Target, a DUF3303 domain-containing protein from Thermoplasma: MAFVIFKSKGDDENAINNFLQEDRVSRMTVLKRDGSMYGEDGTIYLFEGNDEAVNYVKSIKPASMVELDSKEAEKIYRKIKEENDNAEEGMGFVFG

Starting binder, a nanobody (VHH): QVQLQESGGGLVQAGGSLRLSCAASGSTSSIYAMGWYRQAPGKQRELVAVIAGRYTNYADSVKGRFTISRDNAKNTVYLQMDSLRPEDTAVYYCNAFDDSDGGVTYWGQGTQVTVSS

Backbone model:
């Protein structure tokens, strides 16, 4: 599973909303986070899919969204996966 | 199962215009989006423009000068290139994004655009 992370400083909100509501994009797994939690200004958006779907998303992103470089994106991705794992463990204790 | 054929490239003077065409054939019913990329010698291939239904997106370097359009009846995408500059010189590739199997991309062979000063 491939991924890409974009960053936005909140400018051009209409273009970002149009992008997120684009039919194919709206059907992807998308995660929105406050970038300050990850050392970034603005808001970050994580997209997951096969290589072709990720490349497509890169081709249609608005100019106001900036693709994070791969090393930075990988660090953030790992933190997000760690957060999800911890939340699942907490839910398990609630059920068990 | 999709073939893409570009046409319309050539030599043009700076400030001039060209119109590229890319016709899709084969199993075209699942093509979701079409677009144009370009690659100059020694450079990485870069996005120029993409069209998906009514949604369009352009590279900053071509915004206001290039216009992408699509004729669904002809399964053809066009790139109108105006106010051409020498830095637009590249091989221009058409692509198509098919939404089958989570995503499949098809590429054309490319057409040379050369802008002389």

Residues are numbered sequentially along each chain, with no antibody numbering scheme. The nanobody starts out against a largely helical patch of the target that includes hydrophobic F19, Y56 and I60, charged E22, R24 and E52, and a loop at K61. All structures and binding outcomes here are computed, and none is measured. Each design makes one substitution in the binder and is compared with the reference, the best design so far.

## Design 1

Problem: Is the N57->G variant predicted to be better, worse or a tie?

Solution: Worse. In CDR2, N57 hydrogen-bonds to the backbone of target S59 and K61 and rests against I60. Glycine has no side chain to do this, which may be why the variant finds no reliable placement.

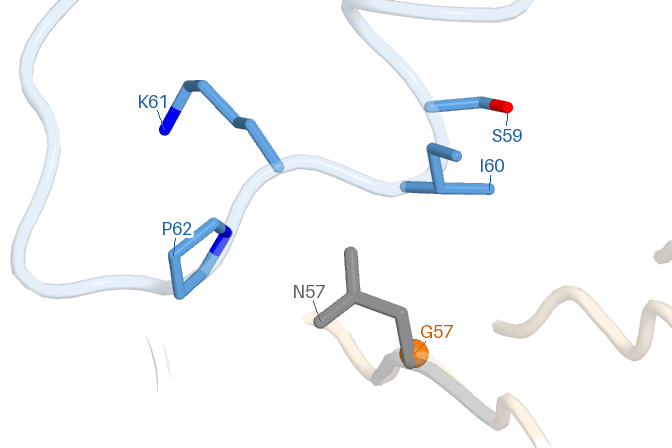
N57->G near target S59, I60 and K61, with the old side chain gray, the new one orange and target residues blue. Only one of the repeated predictions is pictured each time, with dashes for its possible hydrogen bonds; a bond that most other predictions lack is treated as absent in the text.

## Design 2

Problem: What does D99->P do to predicted binding strength?

Solution: It decreases. D99 in CDR3 forms salt bridges with target R24 and R27. Proline removes the charge and constrains the backbone, and either change could explain why the modelled complex becomes uncertain.

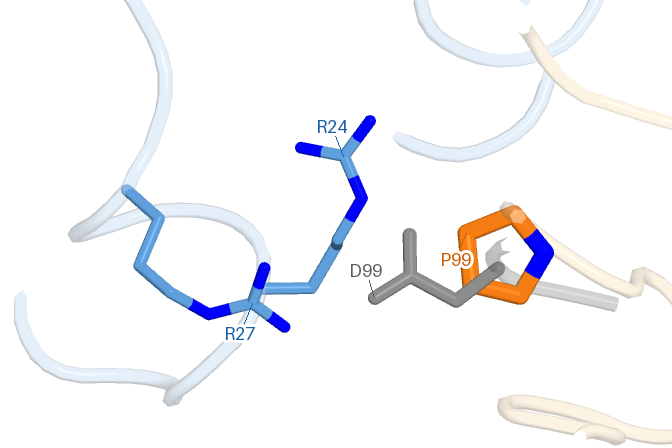
D99->P with target R24 and R27.

## Design 3

Problem: Does T105->H gain or lose predicted affinity?

Solution: It loses affinity. T105 in CDR3 only grazes target E52, yet the bulkier histidine leaves no dependable binding position. So light a contact does not explain the loss.

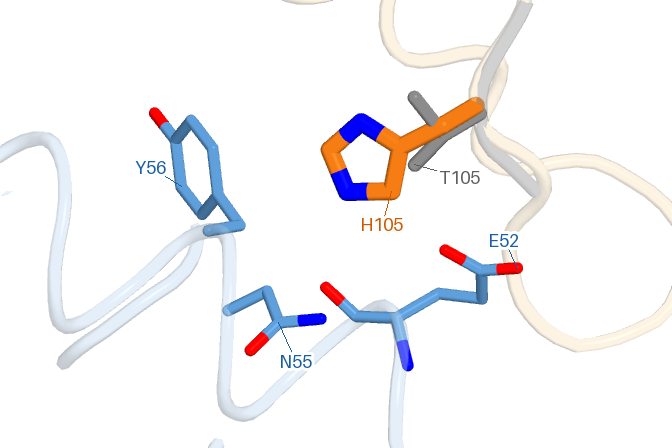
T105->H with target E52, N55 and Y56.

## Design 4

Problem: Is A33->L computed to be better, worse or a tie?

Solution: Worse. A33 in CDR1 sets its methyl group against target Y56. The leucine variant has no convincing fit, suggesting little room for a larger side chain.

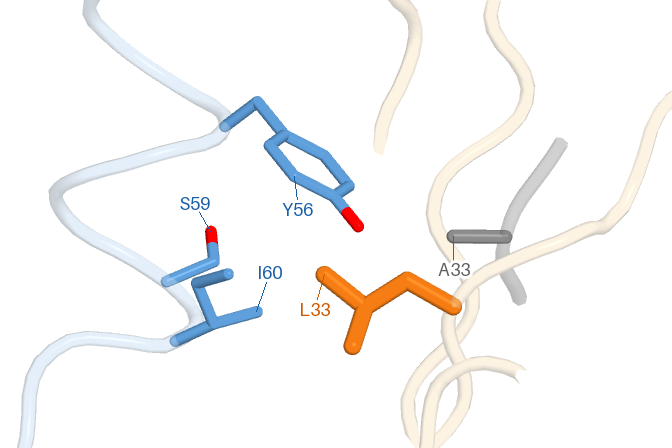
A33->L with target Y56, S59 and I60.

## Design 5

Problem: How does D101->M affect modelled binding strength?

Solution: It is essentially unaffected. D101 in CDR3 just brushes target N50, and methionine makes no lasting contact. Elsewhere, binder Y32 loses its contacts with target E22 and its hydrogen bond to the R24 backbone. Meanwhile binder A52 reaches E22, N57 bonds to the I60 backbone, and F97 meets S59. These changes may cancel out, and the starting binder remains the reference.

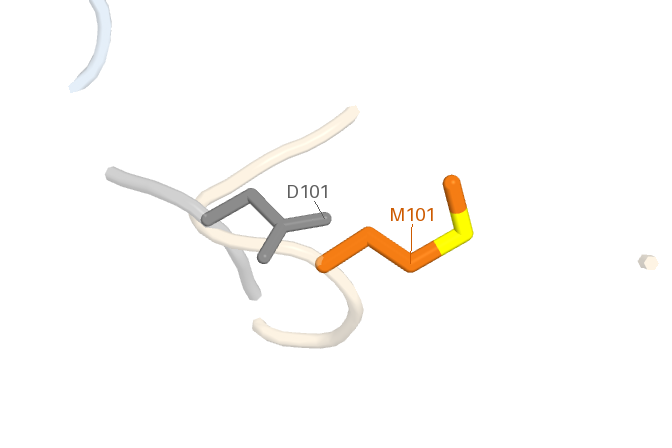
D101->M, with no target residue near enough to draw.

## Design 6

Problem: Is Y55->N expected to gain or lose affinity?

Solution: It loses affinity. Y55 in CDR2 lies against target F19, E22 and I60 and hydrogen-bonds to the I60 backbone. Asparagine is probably too short and polar to cover this partly hydrophobic surface, and the variant cannot be placed with confidence.

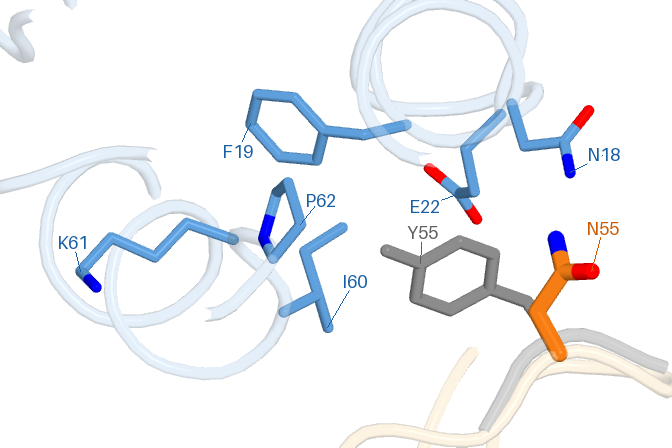
Y55->N with target F19, E22 and I60.

## Design 7

Problem: Does the prediction make Y32->K better, worse or a tie?

Solution: Better. Y32 in CDR1 contacts target E22, R24 and Y56, with hydrogen bonds to E22 and the R24 backbone. Lysine gives up those bonds but still leans on R24 and Y56, despite sharing the positive charge of R24.

The whole binder also shifts. Its framework residue L47 moves from target S59 to A63, N57 trades its bond to the S59 backbone for contact with P62, F97 gains N55, and A33 eases away from Y56. The benefit may come from this new seating more than from the lysine's own contacts. Y32->K is carried forward in the new reference.

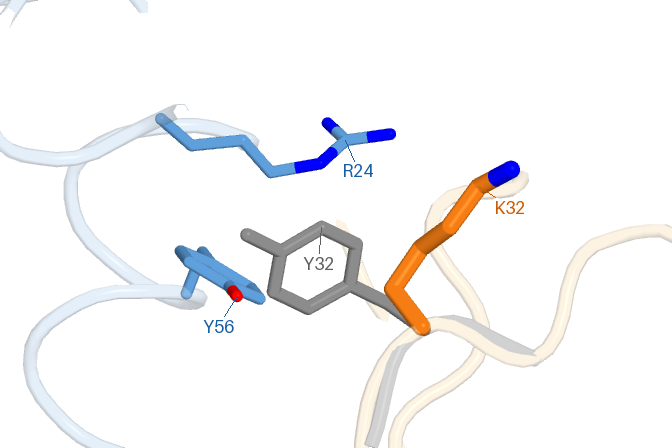
Y32->K with target R24 and Y56.

## Design 8

Problem: What is the predicted impact of F97->Y on binding strength?

Solution: It decreases sharply. F97 in CDR3 now sits against target N55, Y56 and S59. Tyrosine adds only a hydroxyl, yet no reliable complex emerges. The spot may be too snug for that group, or may offer it no hydrogen-bond partner.

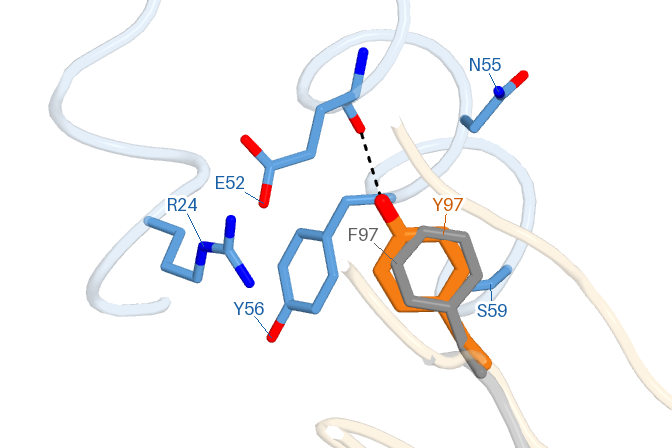
F97->Y with target N55, Y56 and S59.

## Design 9

Problem: Does F97->D gain or lose computed affinity?

Solution: It loses a great deal. Aspartate replaces the ring lying against target N55, Y56 and S59 with a small charged group, and the binder's placement becomes doubtful. Together with the tyrosine result, this suggests a need for a nonpolar side chain of phenylalanine's shape.

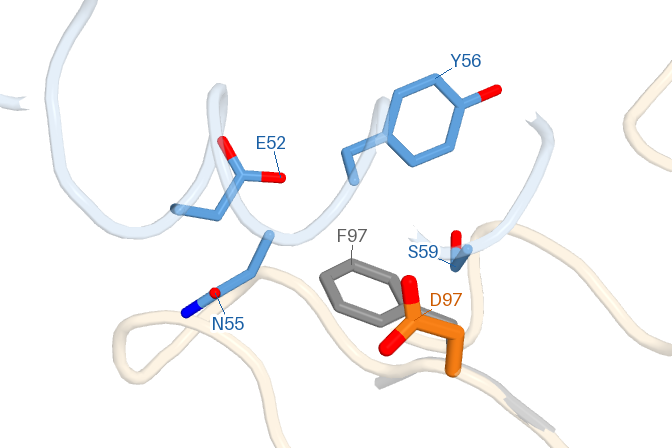
F97->D with target E52, N55, Y56 and S59.

## Design 10

Problem: Is A33->M modelled as better, worse or a tie?

Solution: Much worse. Since the shift, A33 only skims target Y56, S59 and I60, but the methionine variant finds no settled fit. As with leucine, the gap is probably too narrow, even for a flexible side chain.

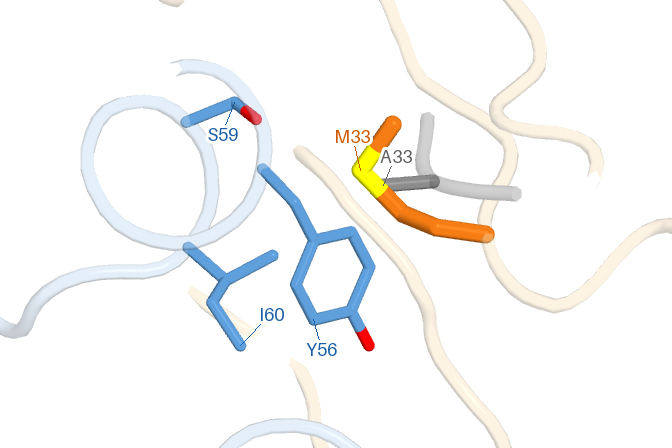
A33->M with target Y56, S59 and I60.

## Design 11

Problem: How does predicted binding strength respond to D99->S?

Solution: It increases. In the reference, D99 pairs with target R24 but also presses against the negatively charged E52. Serine drops both the salt bridge and the repulsion while keeping contact with E52, and the relief seems to outweigh the loss. Proline also removed the charge, but before the shift and with a rigid ring. D99->S joins Y32->K in the reference.

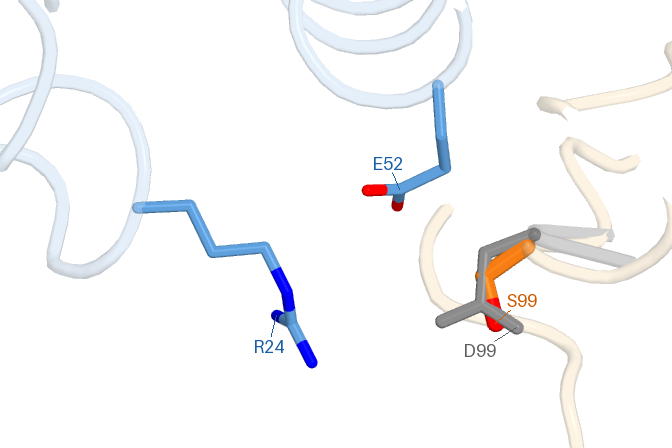
D99->S with target R24 and E52.

## Design 12

Problem: Is N57->D predicted to gain or lose affinity?

Solution: It gains affinity. N57 now rests against P62 in the target's loop. The similarly sized aspartate keeps that contact and adds a hydrogen bond to the backbone of A63. A carboxylate is a good acceptor for a backbone NH, which plausibly explains the gain. N57->D is added to the reference.

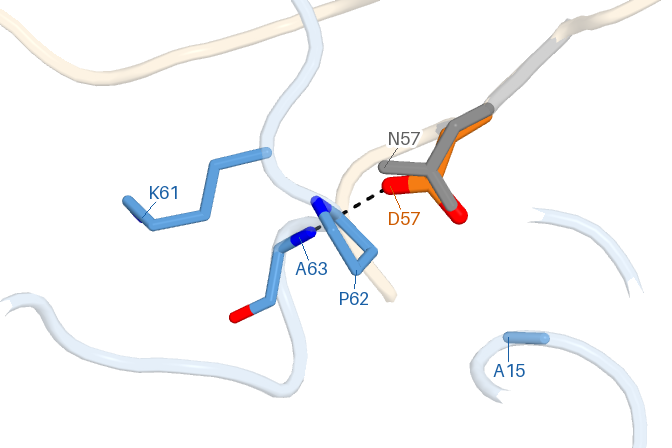
N57->D with target P62 and A63.

## Design 13

Problem: Is G102->D expected to be better, worse or a tie?

Solution: A tie. The backbone of G102 in CDR3 hydrogen-bonds to target N55 and to the E52 backbone, and aspartate preserves these bonds. Its new contact with target D51 brings like charges together, and binder K32 loses touch with R24. Gains and losses appear to balance, so the reference keeps glycine.

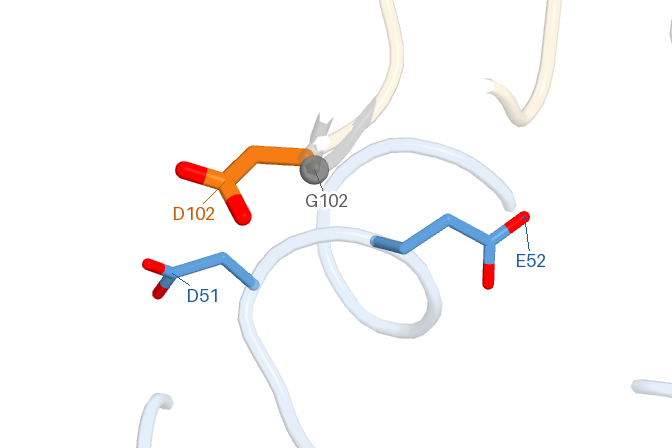
G102->D with target D51 and E52.

## Design 14

Problem: What effect does V50->I have on computed binding strength?

Solution: It is about unchanged. V50 in CDR2 makes hydrophobic contact with target I60, and isoleucine does the same. The extra carbon seems to fit without reaching anything new. The reference keeps valine.

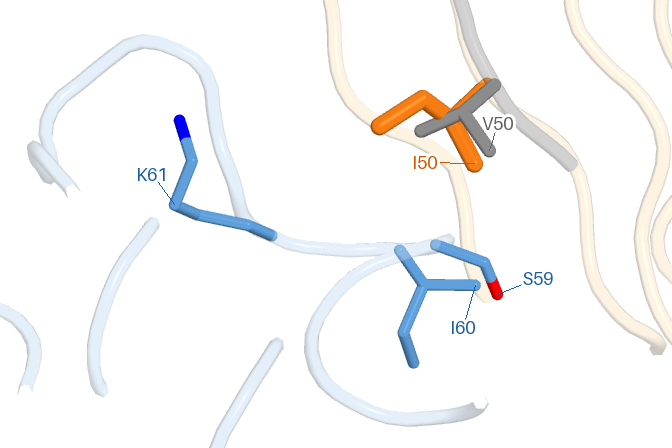
V50->I with target S59, I60 and K61.

## Design 15

Problem: Does D57->I gain or lose modelled affinity?

Solution: It loses heavily. D57 touches target P62 and bonds to the A63 backbone. Isoleucine's branched hydrocarbon side chain cannot make that bond, a likely reason why the variant has no trustworthy position on the target.

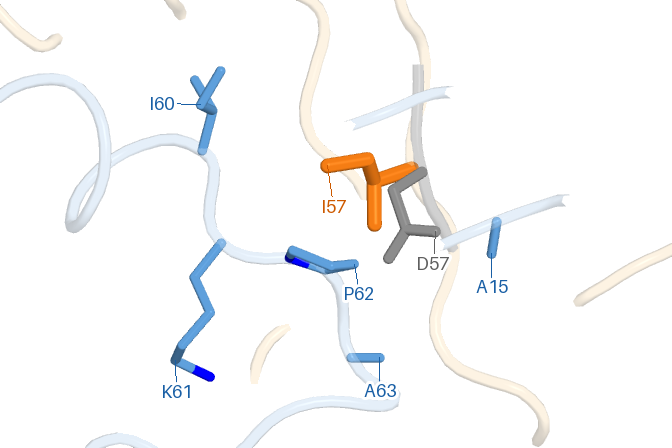
D57->I with target K61, P62 and A63.

## Design 16

Problem: Is D57->M predicted to be better, worse or a tie?

Solution: Much worse. Methionine is more flexible than isoleucine, but it is also a poor partner for the backbone of target A63, and the complex is again uncertain. Across glycine, isoleucine, methionine, asparagine and aspartate, the pattern suggests that this position needs a short, hydrogen-bonding side chain.

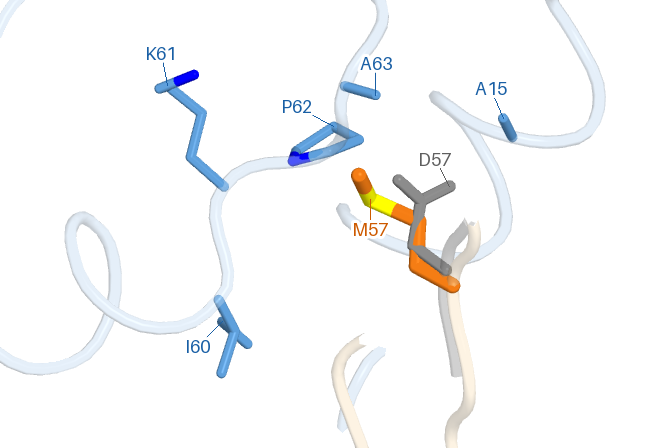
D57->M with target I60, P62 and A63.

## Design 17

Problem: How does T56->G change expected binding strength?

Solution: It falls steeply, and no dependable fit is found. T56 in CDR2 bonds to target N18 through its backbone, which glycine retains, so the contact alone does not explain this. Glycine's flexibility may loosen the loop that also carries Y55 and D57.

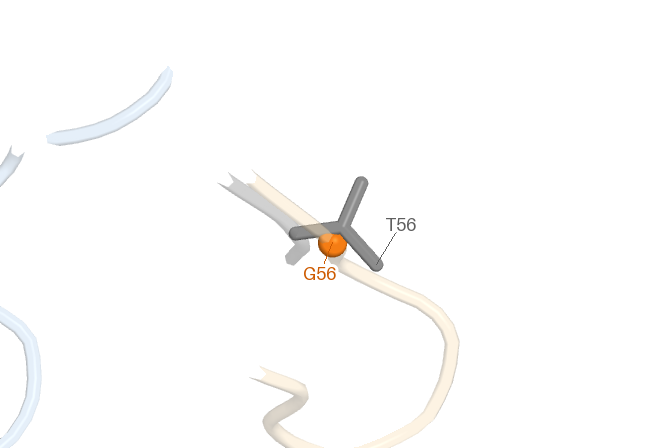
T56->G, with no target residue close enough to show.

## The best design

Design 12 is the best overall, combining Y32->K, N57->D and D99->S. It is predicted to bind far better than the starting nanobody, with a confidently modelled interface.

Final sequence: QVQLQESGGGLVQAGGSLRLSCAASGSTSSIKAMGWYRQAPGKQRELVAVIAGRYTDYADSVKGRFTISRDNAKNTVYLQMDSLRPEDTAVYYCNAFDSSDGGVTYWGQGTQVTVSS

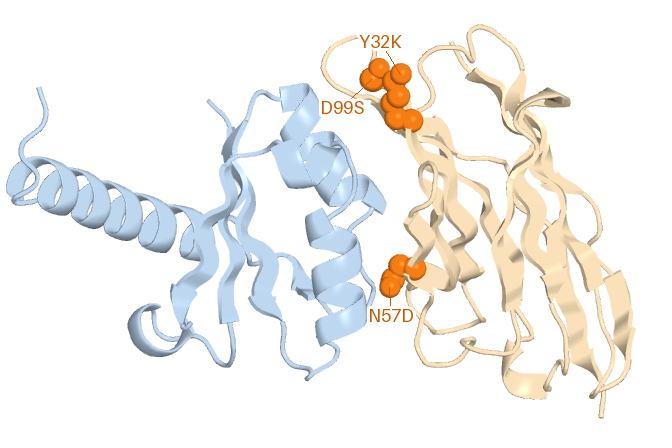
The final complex, with the target pale blue, the binder pale orange and the side chains that differ from the start as orange spheres.

## What this target wants

The predictions favor an interface carried by CDR2 and CDR3. In CDR2, they favor aromatic Y55 against target N18, F19, E22 and I60, valine or isoleucine at 50 against I60, threonine at 56, and aspartate at 57 to meet the A63 backbone. In CDR3, they favor phenylalanine at 97 against target N55, Y56 and S59, and small, neutral serine at 99 beside E52. Position 102 binds through its backbone and tolerates glycine or aspartate.

In CDR1, the models prefer lysine to tyrosine at 32, and alanine to larger residues at 33. The framework adds contacts that no substitution tests: L47 meets target A63, and K63 forms a salt bridge with target D12, although binder D60 brings a like charge nearby.

The predictions argue against bulk at 33, asparagine at 55, glycine at 56 or 57, hydrophobic residues at 57, and a hydroxyl or negative charge at 97. Proline at 99 and histidine at 105 are also disfavored, though both are tried only in the starting binder.